Antibody Fv variants against a DUF2513 domain-containing protein

A helical histidine, with acidic and aliphatic side chains nearby, marks the site that an antibody Fv addresses on a DUF2513 domain-containing protein from Cyanobacteriota. All structures and outcomes described here are computed predictions about the interface, and none is measured.

Target sequence: MQLNRNIVQQVLEIAAEQGEAGFEEKDIAHLFGDEYDLVFHLDYLHEKGFITGEFTPGAYAAFAILPEPIHFIRGKITAEGQQYLQGLQQSSEVAMES

Starting Fv: VH: EVQLVQSGAEVKKPGSSVKVSCKASGGNLRGSIFSWVRQAPGQGLEWMGVIIPILDTTNYAQKFQGRVTITADESTSTAYMELSSLRSEDTAVYYCARGRISDWGMHYWGQGTLVTVSS VL: NFMLTQPHSVSESPGKTVTISCTRSSGSIGSSYVQWYQQRPGSAPTTVIYENDKRPSGVPDRFSGSIDSSSNSASLTISGLKTEDEADYYCQSIDFFKLIYVFGGGTKLTVL

Co-folded model of the target and the binder:
């Protein structure tokens, strides 16, 4: 699994659209090929402080018993996430000039 | 409060194309998700495809892949469905339906557009 | 891709309760949300249940929805049946990863 910058931007666009209402896995699932790719990206955004995030309890960090895959439950964009998104949008607009 | 108004009924010949419009108005239209659903006479509802204009994302039911094109104009809150290579089996009422990000159900439906394909 | 199977028709008397089933062919019914639509003759569909069990504003509380993982199905229950409930009812679900919508075949409800 590798981080996809376009998908990161699209996730943050959805998160910004939802604002304080927050977003759930269903709102972003179509951006990913599977649950593992989804969790990989959402974990990255959460670790960077760009979103708040709720994942299944214990499963994300589980190492003794892991009966099911880790699931992302819900999140909200942070101020840092909003600033990061603005930077991505400015870079995309410049790069897309033809 | 959201209203969907579709373009009027059409009569088409086999082999031609039809393009139906669906203008959304009222309420909060940001983050709209438009689906197109058809219903042949006496038959059930059949999903054709979806567009999420703010994400520039589309997907089509396999049955219609290659014949259907769904587009949208976010600035006018209007979705379009074009079906090509029409056959008599495409005679149906075509509905647009609208949800939005975080609420993916089809809460608002257009009035339907009858498309009749005949010689 | 999965299919949703509904009975072709159901009937019941006014004042009674009816349940319309919607069985998913593959994958878990709980992996996505189920919606229910009502369609009266000559009219566009309207939503009576969304996200398994939620009612839109204006839908009477005698309409309820549920899911059952053991039978891999959803149910629409209409209590206190009225003649105005006579309509076609469709269940619908979404595969969020593939971004596809799936309708059941529809159920004709007759109120005798």

Numbering is sequential along each chain, and Fv residues are marked VH or VL. At the start, that histidine, target His30, touches VH Trp104 and VL Leu99 and shares a backbone hydrogen bond with VL Phe96. Target Lys26 lies against VH Trp104, VL Tyr33 and VL Phe96, while VH also reaches target Ile14, Glu17, Gln18 and Asp27. Each round makes one or more replacements in the parent, the best design up to that point.

Round 1 changes VH arginine 30 to lysine, and the variant, set against the parent, is a weaker predicted binder. In CDR-H1, the arginine rests against target Glu17 and forms a salt bridge with it. The lysine variant cannot be placed reliably on the target, so its contacts are unknown. Positive charge alone apparently does not reproduce what arginine supplies, and the parent is kept.

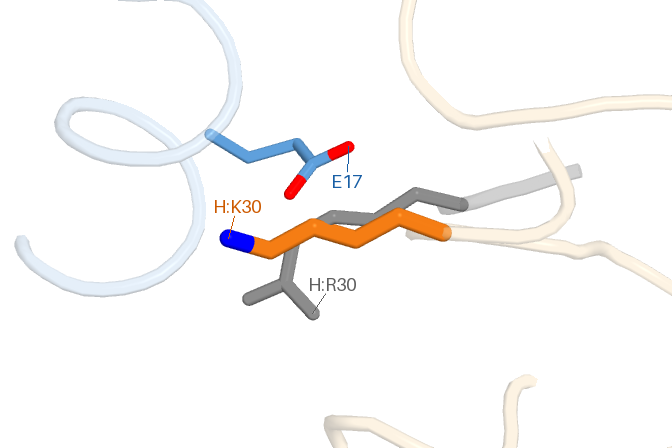
VH arginine 30 to lysine beside target Glu17, with the old side chain in gray, the new one in orange and the target in blue. Only one of the repeated predictions is pictured each time, with dashes for its possible hydrogen bonds; the text counts only contacts that most of the models share.

Round 2 changes VL serine 31 to arginine, and the predicted consequence is strengthened binding. The serine, in CDR-L1, has no consistent contact, whereas arginine forms a salt bridge with target Glu25 and lies against target His71. The longer, positive side chain plausibly reaches an acidic surface that serine cannot. This variant becomes the parent.

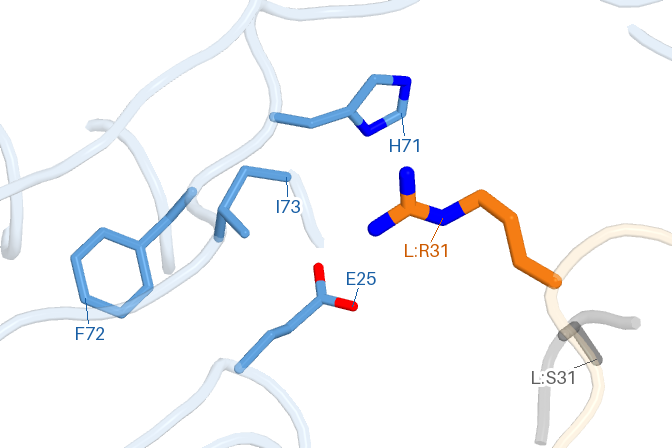
VL serine 31 to arginine, with target Glu25, His71, Phe72 and Ile73.

Round 3 combines VH arginine 30 to histidine, VL serine 28 to threonine and VL phenylalanine 96 to isoleucine. Next to the parent, the variant is predicted to bind far worse. In the parent, VH Arg30 pairs with target Glu17, VL Ser28 in CDR-L1 has no stable contact, and VL Phe96 in CDR-L3 engages target Lys26 and His30. No dependable arrangement emerges for the variant, and the loss cannot be assigned to one replacement. None is retained.

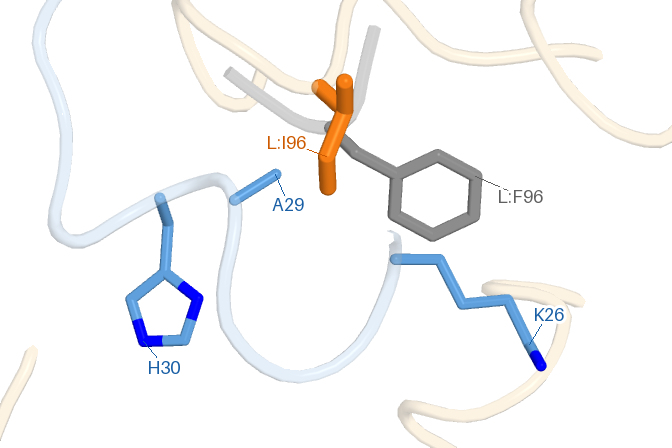
VL phenylalanine 96 to isoleucine, superimposed on the parent's pose, with target Lys26, Ala29 and His30.

Round 4 changes VH isoleucine 101 to leucine, VH tryptophan 104 to isoleucine and VL phenylalanine 96 to leucine. By the model's reckoning, the variant is a far weaker binder than the parent. In the parent's CDR-H3, VH Ile101 touches target Gln18 and Asp27, while VH Trp104 covers target Lys26, Asp27 and His30 and hydrogen bonds to the aspartate. The variant's placement is uncertain. Removing two aromatic side chains from around target Lys26 is a possible cause, although this round does not separate the replacements. The parent stands.

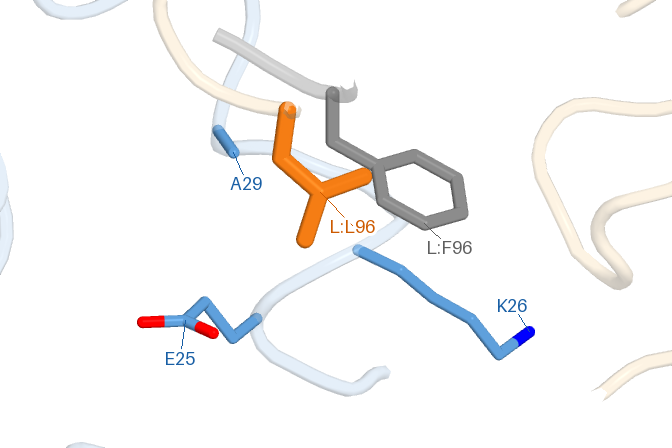
VL phenylalanine 96 to leucine, with target Glu25, Lys26 and Ala29.

Round 5 changes VH leucine 55 to isoleucine, VH isoleucine 101 to leucine and VL serine 32 to leucine. Set against the parent, the variant is a stronger predicted binder. In CDR-H2, VH Leu55 touches only target Ile14, while isoleucine also reaches target Gln10 and His30. VH Leu101 keeps the contacts with target Gln18 and Asp27 and adds target Ile14 and Glu17. VL position 32, in CDR-L1, makes no regular contact with either side chain.

Elsewhere, the VH Gly31 backbone gains a hydrogen bond to target Glu17, VH Ile52 meets target His30, and VH Ser102 bonds to the backbone of target Gly22, while VL Arg31 loses its salt bridge to target Glu25. Altered branching may fit the two VH side chains more closely to the helical surface, but no replacement can be credited alone. All three are carried forward.

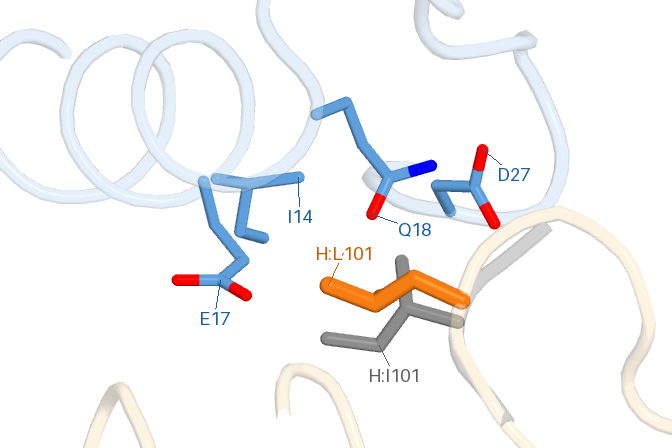
VH isoleucine 101 to leucine, with target Ile14, Glu17, Gln18 and Asp27.

Round 6 changes VL isoleucine 29 to serine, with strengthened binding as the computed consequence. Neither residue at this CDR-L1 position holds a contact with the target. VH Arg30 gains a hydrogen bond to the backbone of target Ala16 and loses its salt bridge with target Glu17. Also lost are the bond from VH Ser102 to target Gly22 and a salt bridge that the parent makes between VL Arg31 and target Glu35. These shifts do not explain the improvement. The variant becomes the parent.

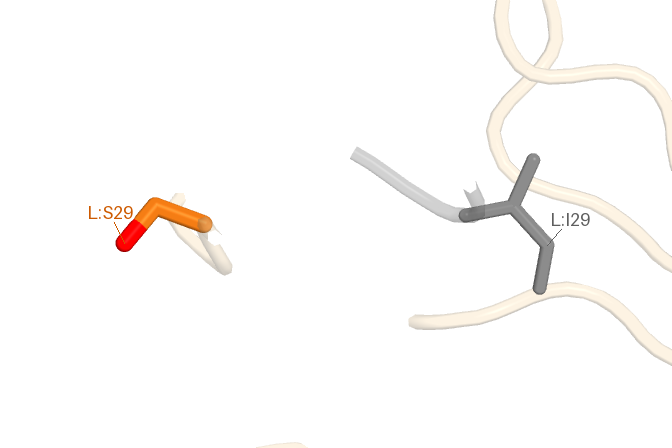
VL isoleucine 29 to serine, with the earlier Fv superimposed on the variant's pose and no target residue near enough to draw.

Round 7 changes VH arginine 30 to histidine alone, and the variant is expected to bind about as well as the parent. Arginine lies along target Glu17 and hydrogen bonds to the backbones of target Ala16 and Glu17, whereas histidine only grazes the glutamate. Those bonds therefore seem dispensable in this parent. The contacts do not show why lysine fares worse in round 1, though the background there differs. Arginine stays.

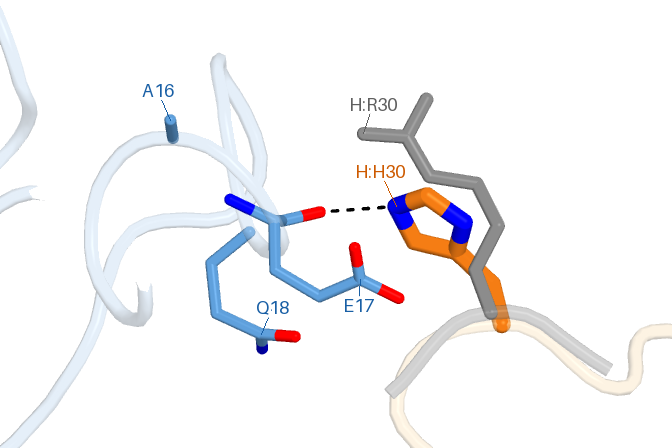
VH arginine 30 to histidine, with target Ala16, Glu17 and Gln18.

Round 8 changes VH tryptophan 104 to isoleucine, which the model rates a far weaker binder than the parent. Tryptophan presses against target Lys26 and Asp27 and hydrogen bonds to the latter, while the variant yields no trustworthy binding geometry. Isoleucine lacks both the broad ring and its NH donor, suggesting that hydrophobicity is insufficient here. The replacement is dropped.

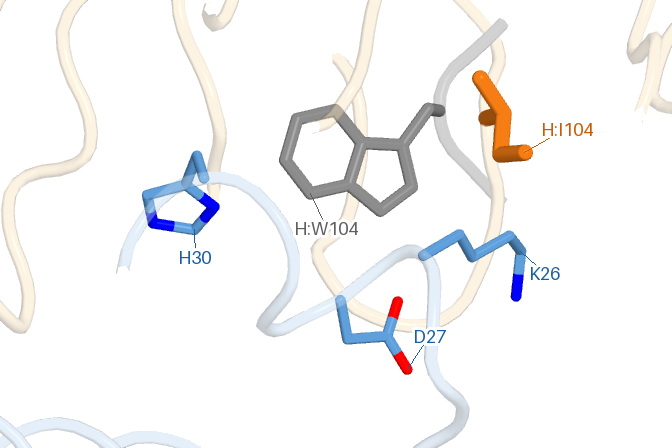
VH tryptophan 104 to isoleucine, with target Lys26, Asp27 and His30.

Round 9 changes VH leucine 101 to histidine, giving a much weaker predicted binder than the parent. Histidine keeps the leucine's contacts with target Ile14 and Gln18 but loses target Glu17 and Asp27. VH Arg30 also lets go of target Ala16 and Glu17, although VH Trp104 gains contact with target His30. A flat, polar ring probably fills this space less well than a branched aliphatic group. Leucine is kept.

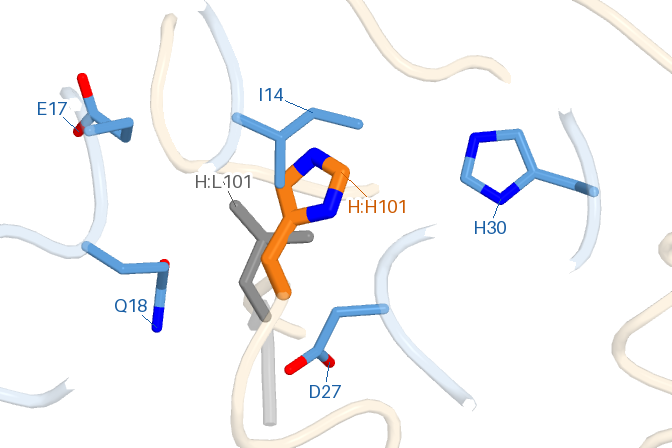
VH leucine 101 to histidine, with target Ile14, Glu17, Gln18, Asp27 and His30.

Round 10 changes VH isoleucine 54 to leucine, VH isoleucine 55 to phenylalanine and VH aspartate 103 to glutamate. The predicted consequence is roughly preserved binding. In CDR-H2, VH position 54 keeps target Glu17 but loses target Ile14, and VH position 55 keeps target Glu13 and Ile14 but loses target Gln10. VH position 103, in CDR-H3, has no lasting contact either way. VH Arg30 trades its bonds to the target backbone for a salt bridge with target Glu17, and VH Gly31 loses its hydrogen bond. This patch seems to accept other hydrophobic shapes, though opposing effects could cancel. The parent is unchanged.

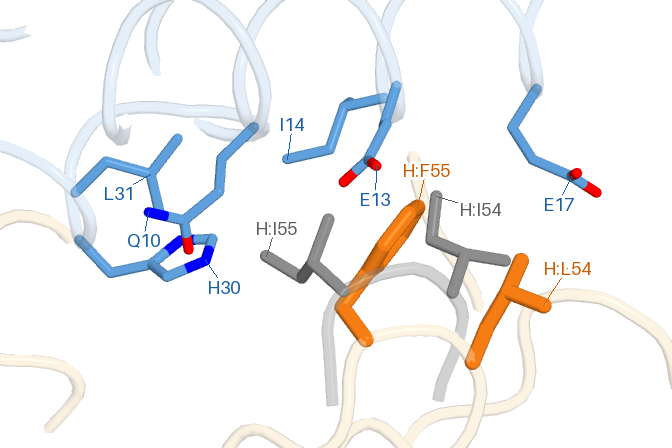
VH isoleucine 55 to phenylalanine and VH isoleucine 54 to leucine, with target Gln10, Glu13, Ile14, Glu17, His30 and Leu31.

Round 11 changes VH tryptophan 104 to glycine. Next to the parent, the variant is modelled to bind far worse. Glycine removes the entire side chain that meets target Lys26 and Asp27, and the complex cannot be predicted with confidence. Lost packing and hydrogen bonding are again the likely causes, perhaps compounded by a more flexible loop. Tryptophan remains.

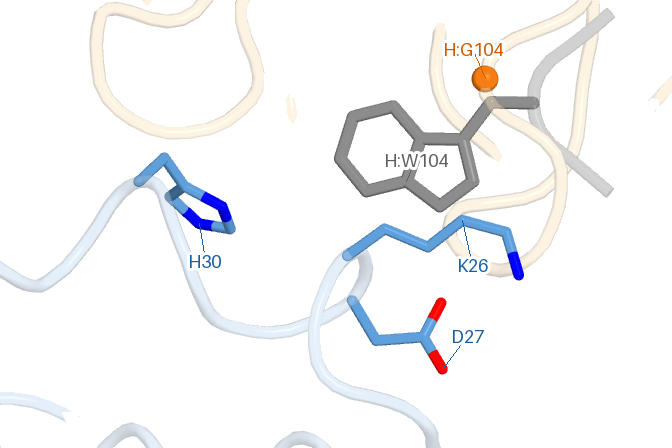
VH tryptophan 104 to glycine, with target Lys26, Asp27 and His30.

Round 12 combines VH glycine 31 to lysine, VL proline 56 to methionine and VL phenylalanine 96 to leucine. By the model's estimate, the variant is a far weaker binder than the parent. In the parent, the VH Gly31 backbone in CDR-H1 bonds to target Glu17, VL Pro56 in CDR-L2 has no persistent contact, and VL Phe96 meets target Lys26 and His30. The variant's contacts are unresolved, and the round cannot apportion the loss. All three replacements are discarded.

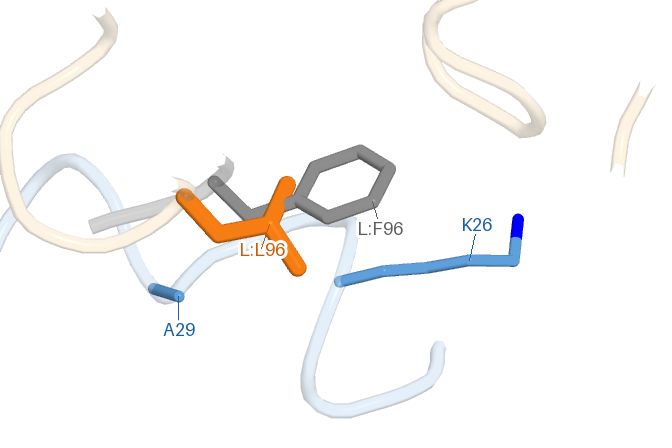
VL phenylalanine 96 to leucine in the combined variant, with target Lys26 and Ala29.

Round 13 changes VL phenylalanine 96 to leucine alone, and the variant, set against the parent, is a far weaker predicted binder. The phenyl ring rests on target Lys26, whereas the leucine variant has no reliable placement. A flat ring may suit the lysine's hydrocarbon stem better than a branched chain does. This replacement could suffice to explain rounds 4 and 12, although that does not show its companions to be harmless. The parent is retained.

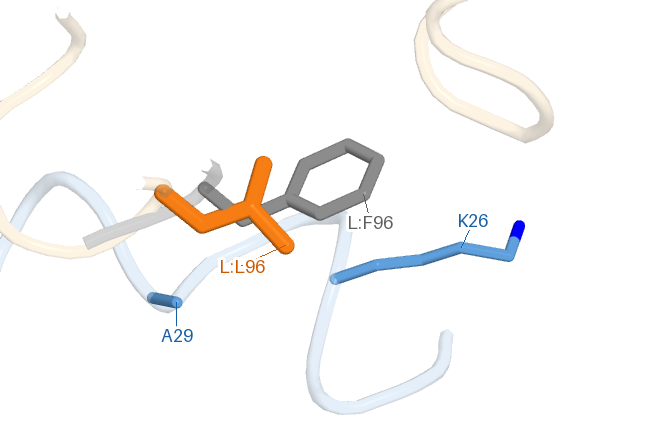
VL phenylalanine 96 to leucine alone, with target Lys26 and Ala29.

Round 14 changes VL phenylalanine 96 to tyrosine, and the computed consequence is greatly weakened binding. Tyrosine retains the contact with target Lys26 and the backbone bond with target His30, adds contacts with target Glu25 and Ala29, and hydrogen bonds to that glutamate. VH Trp104 gains a bond to the target Lys26 backbone and contact with target His30. However, VH Arg30 and VH Gly31 lose their hydrogen bonds around target Ala16 and Glu17. Accommodating the hydroxyl may shift the Fv, but the contacts do not fully explain so large a loss. Phenylalanine stays.

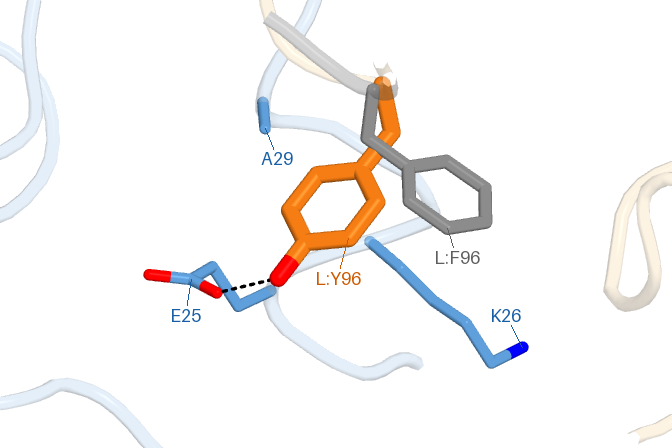
VL phenylalanine 96 to tyrosine, with target Glu25, Lys26 and Ala29.

Round 15 changes VL phenylalanine 96 to glutamate. Next to the parent, the variant is predicted to bind far worse. The ring against target Lys26 is gone, and no well-defined complex emerges. Any attraction to that lysine apparently fails to compensate, and nearby target Glu25 may repel the new charge. The replacement is not adopted.

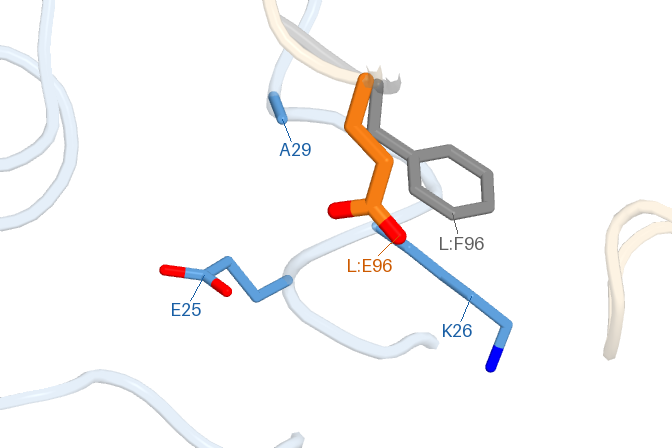
VL phenylalanine 96 to glutamate, superimposed on the parent's pose, with target Glu25, Lys26 and Ala29.

The best design overall is the round 6 variant, which has a confidently modelled interface and is predicted to bind far better than the start. It carries VH leucine 55 to isoleucine, VH isoleucine 101 to leucine, VL isoleucine 29 to serine, VL serine 31 to arginine and VL serine 32 to leucine.

Final Fv: VH: EVQLVQSGAEVKKPGSSVKVSCKASGGNLRGSIFSWVRQAPGQGLEWMGVIIPIIDTTNYAQKFQGRVTITADESTSTAYMELSSLRSEDTAVYYCARGRLSDWGMHYWGQGTLVTVSS VL: NFMLTQPHSVSESPGKTVTISCTRSSGSSGRLYVQWYQQRPGSAPTTVIYENDKRPSGVPDRFSGSIDSSSNSASLTISGLKTEDEADYYCQSIDFFKLIYVFGGGTKLTVL

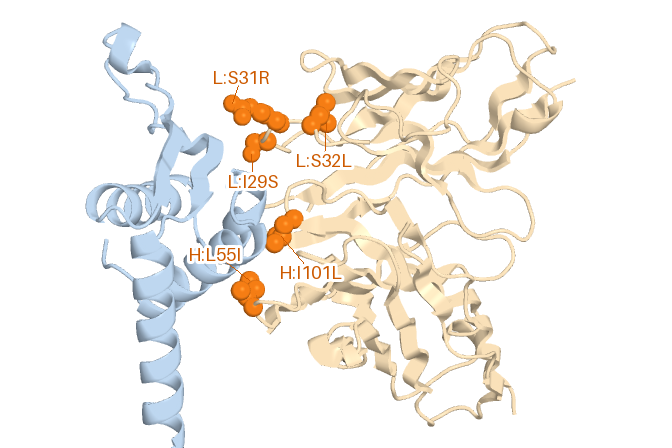
The whole final complex, with the target in pale blue, the Fv in pale orange and the side chains that differ from the start as orange spheres.

The predictions favor an aromatic core around target Lys26, Asp27 and His30, with tryptophan at VH 104 and phenylalanine at VL 96. Beside it, they favor leucine at VH 101 and hydrophobic side chains at VH 54 and 55 against the helix bearing target Ile14 and Glu17. Further contacts come from positions never varied: VH Ser102 hydrogen bonds to target Gln18, Lys26 and Asp27, VL Tyr33 meets target Lys26, VH Ile52 and VL Leu99 meet target His30, and VL Phe97 covers target Ala29, Asp34, Glu35 and Leu38. At the edge, arginine or histidine serves at VH 30. Serine at VL 29 and arginine at VL 31 are favored, although neither holds a steady contact in the final complex.

The predictions argue against isoleucine or glycine at VH 104, histidine at VH 101 and, at least in the starting background, lysine at VH 30. They also disfavor every variant tested that gives up VL Phe96, including the closely related tyrosine, despite its added contacts.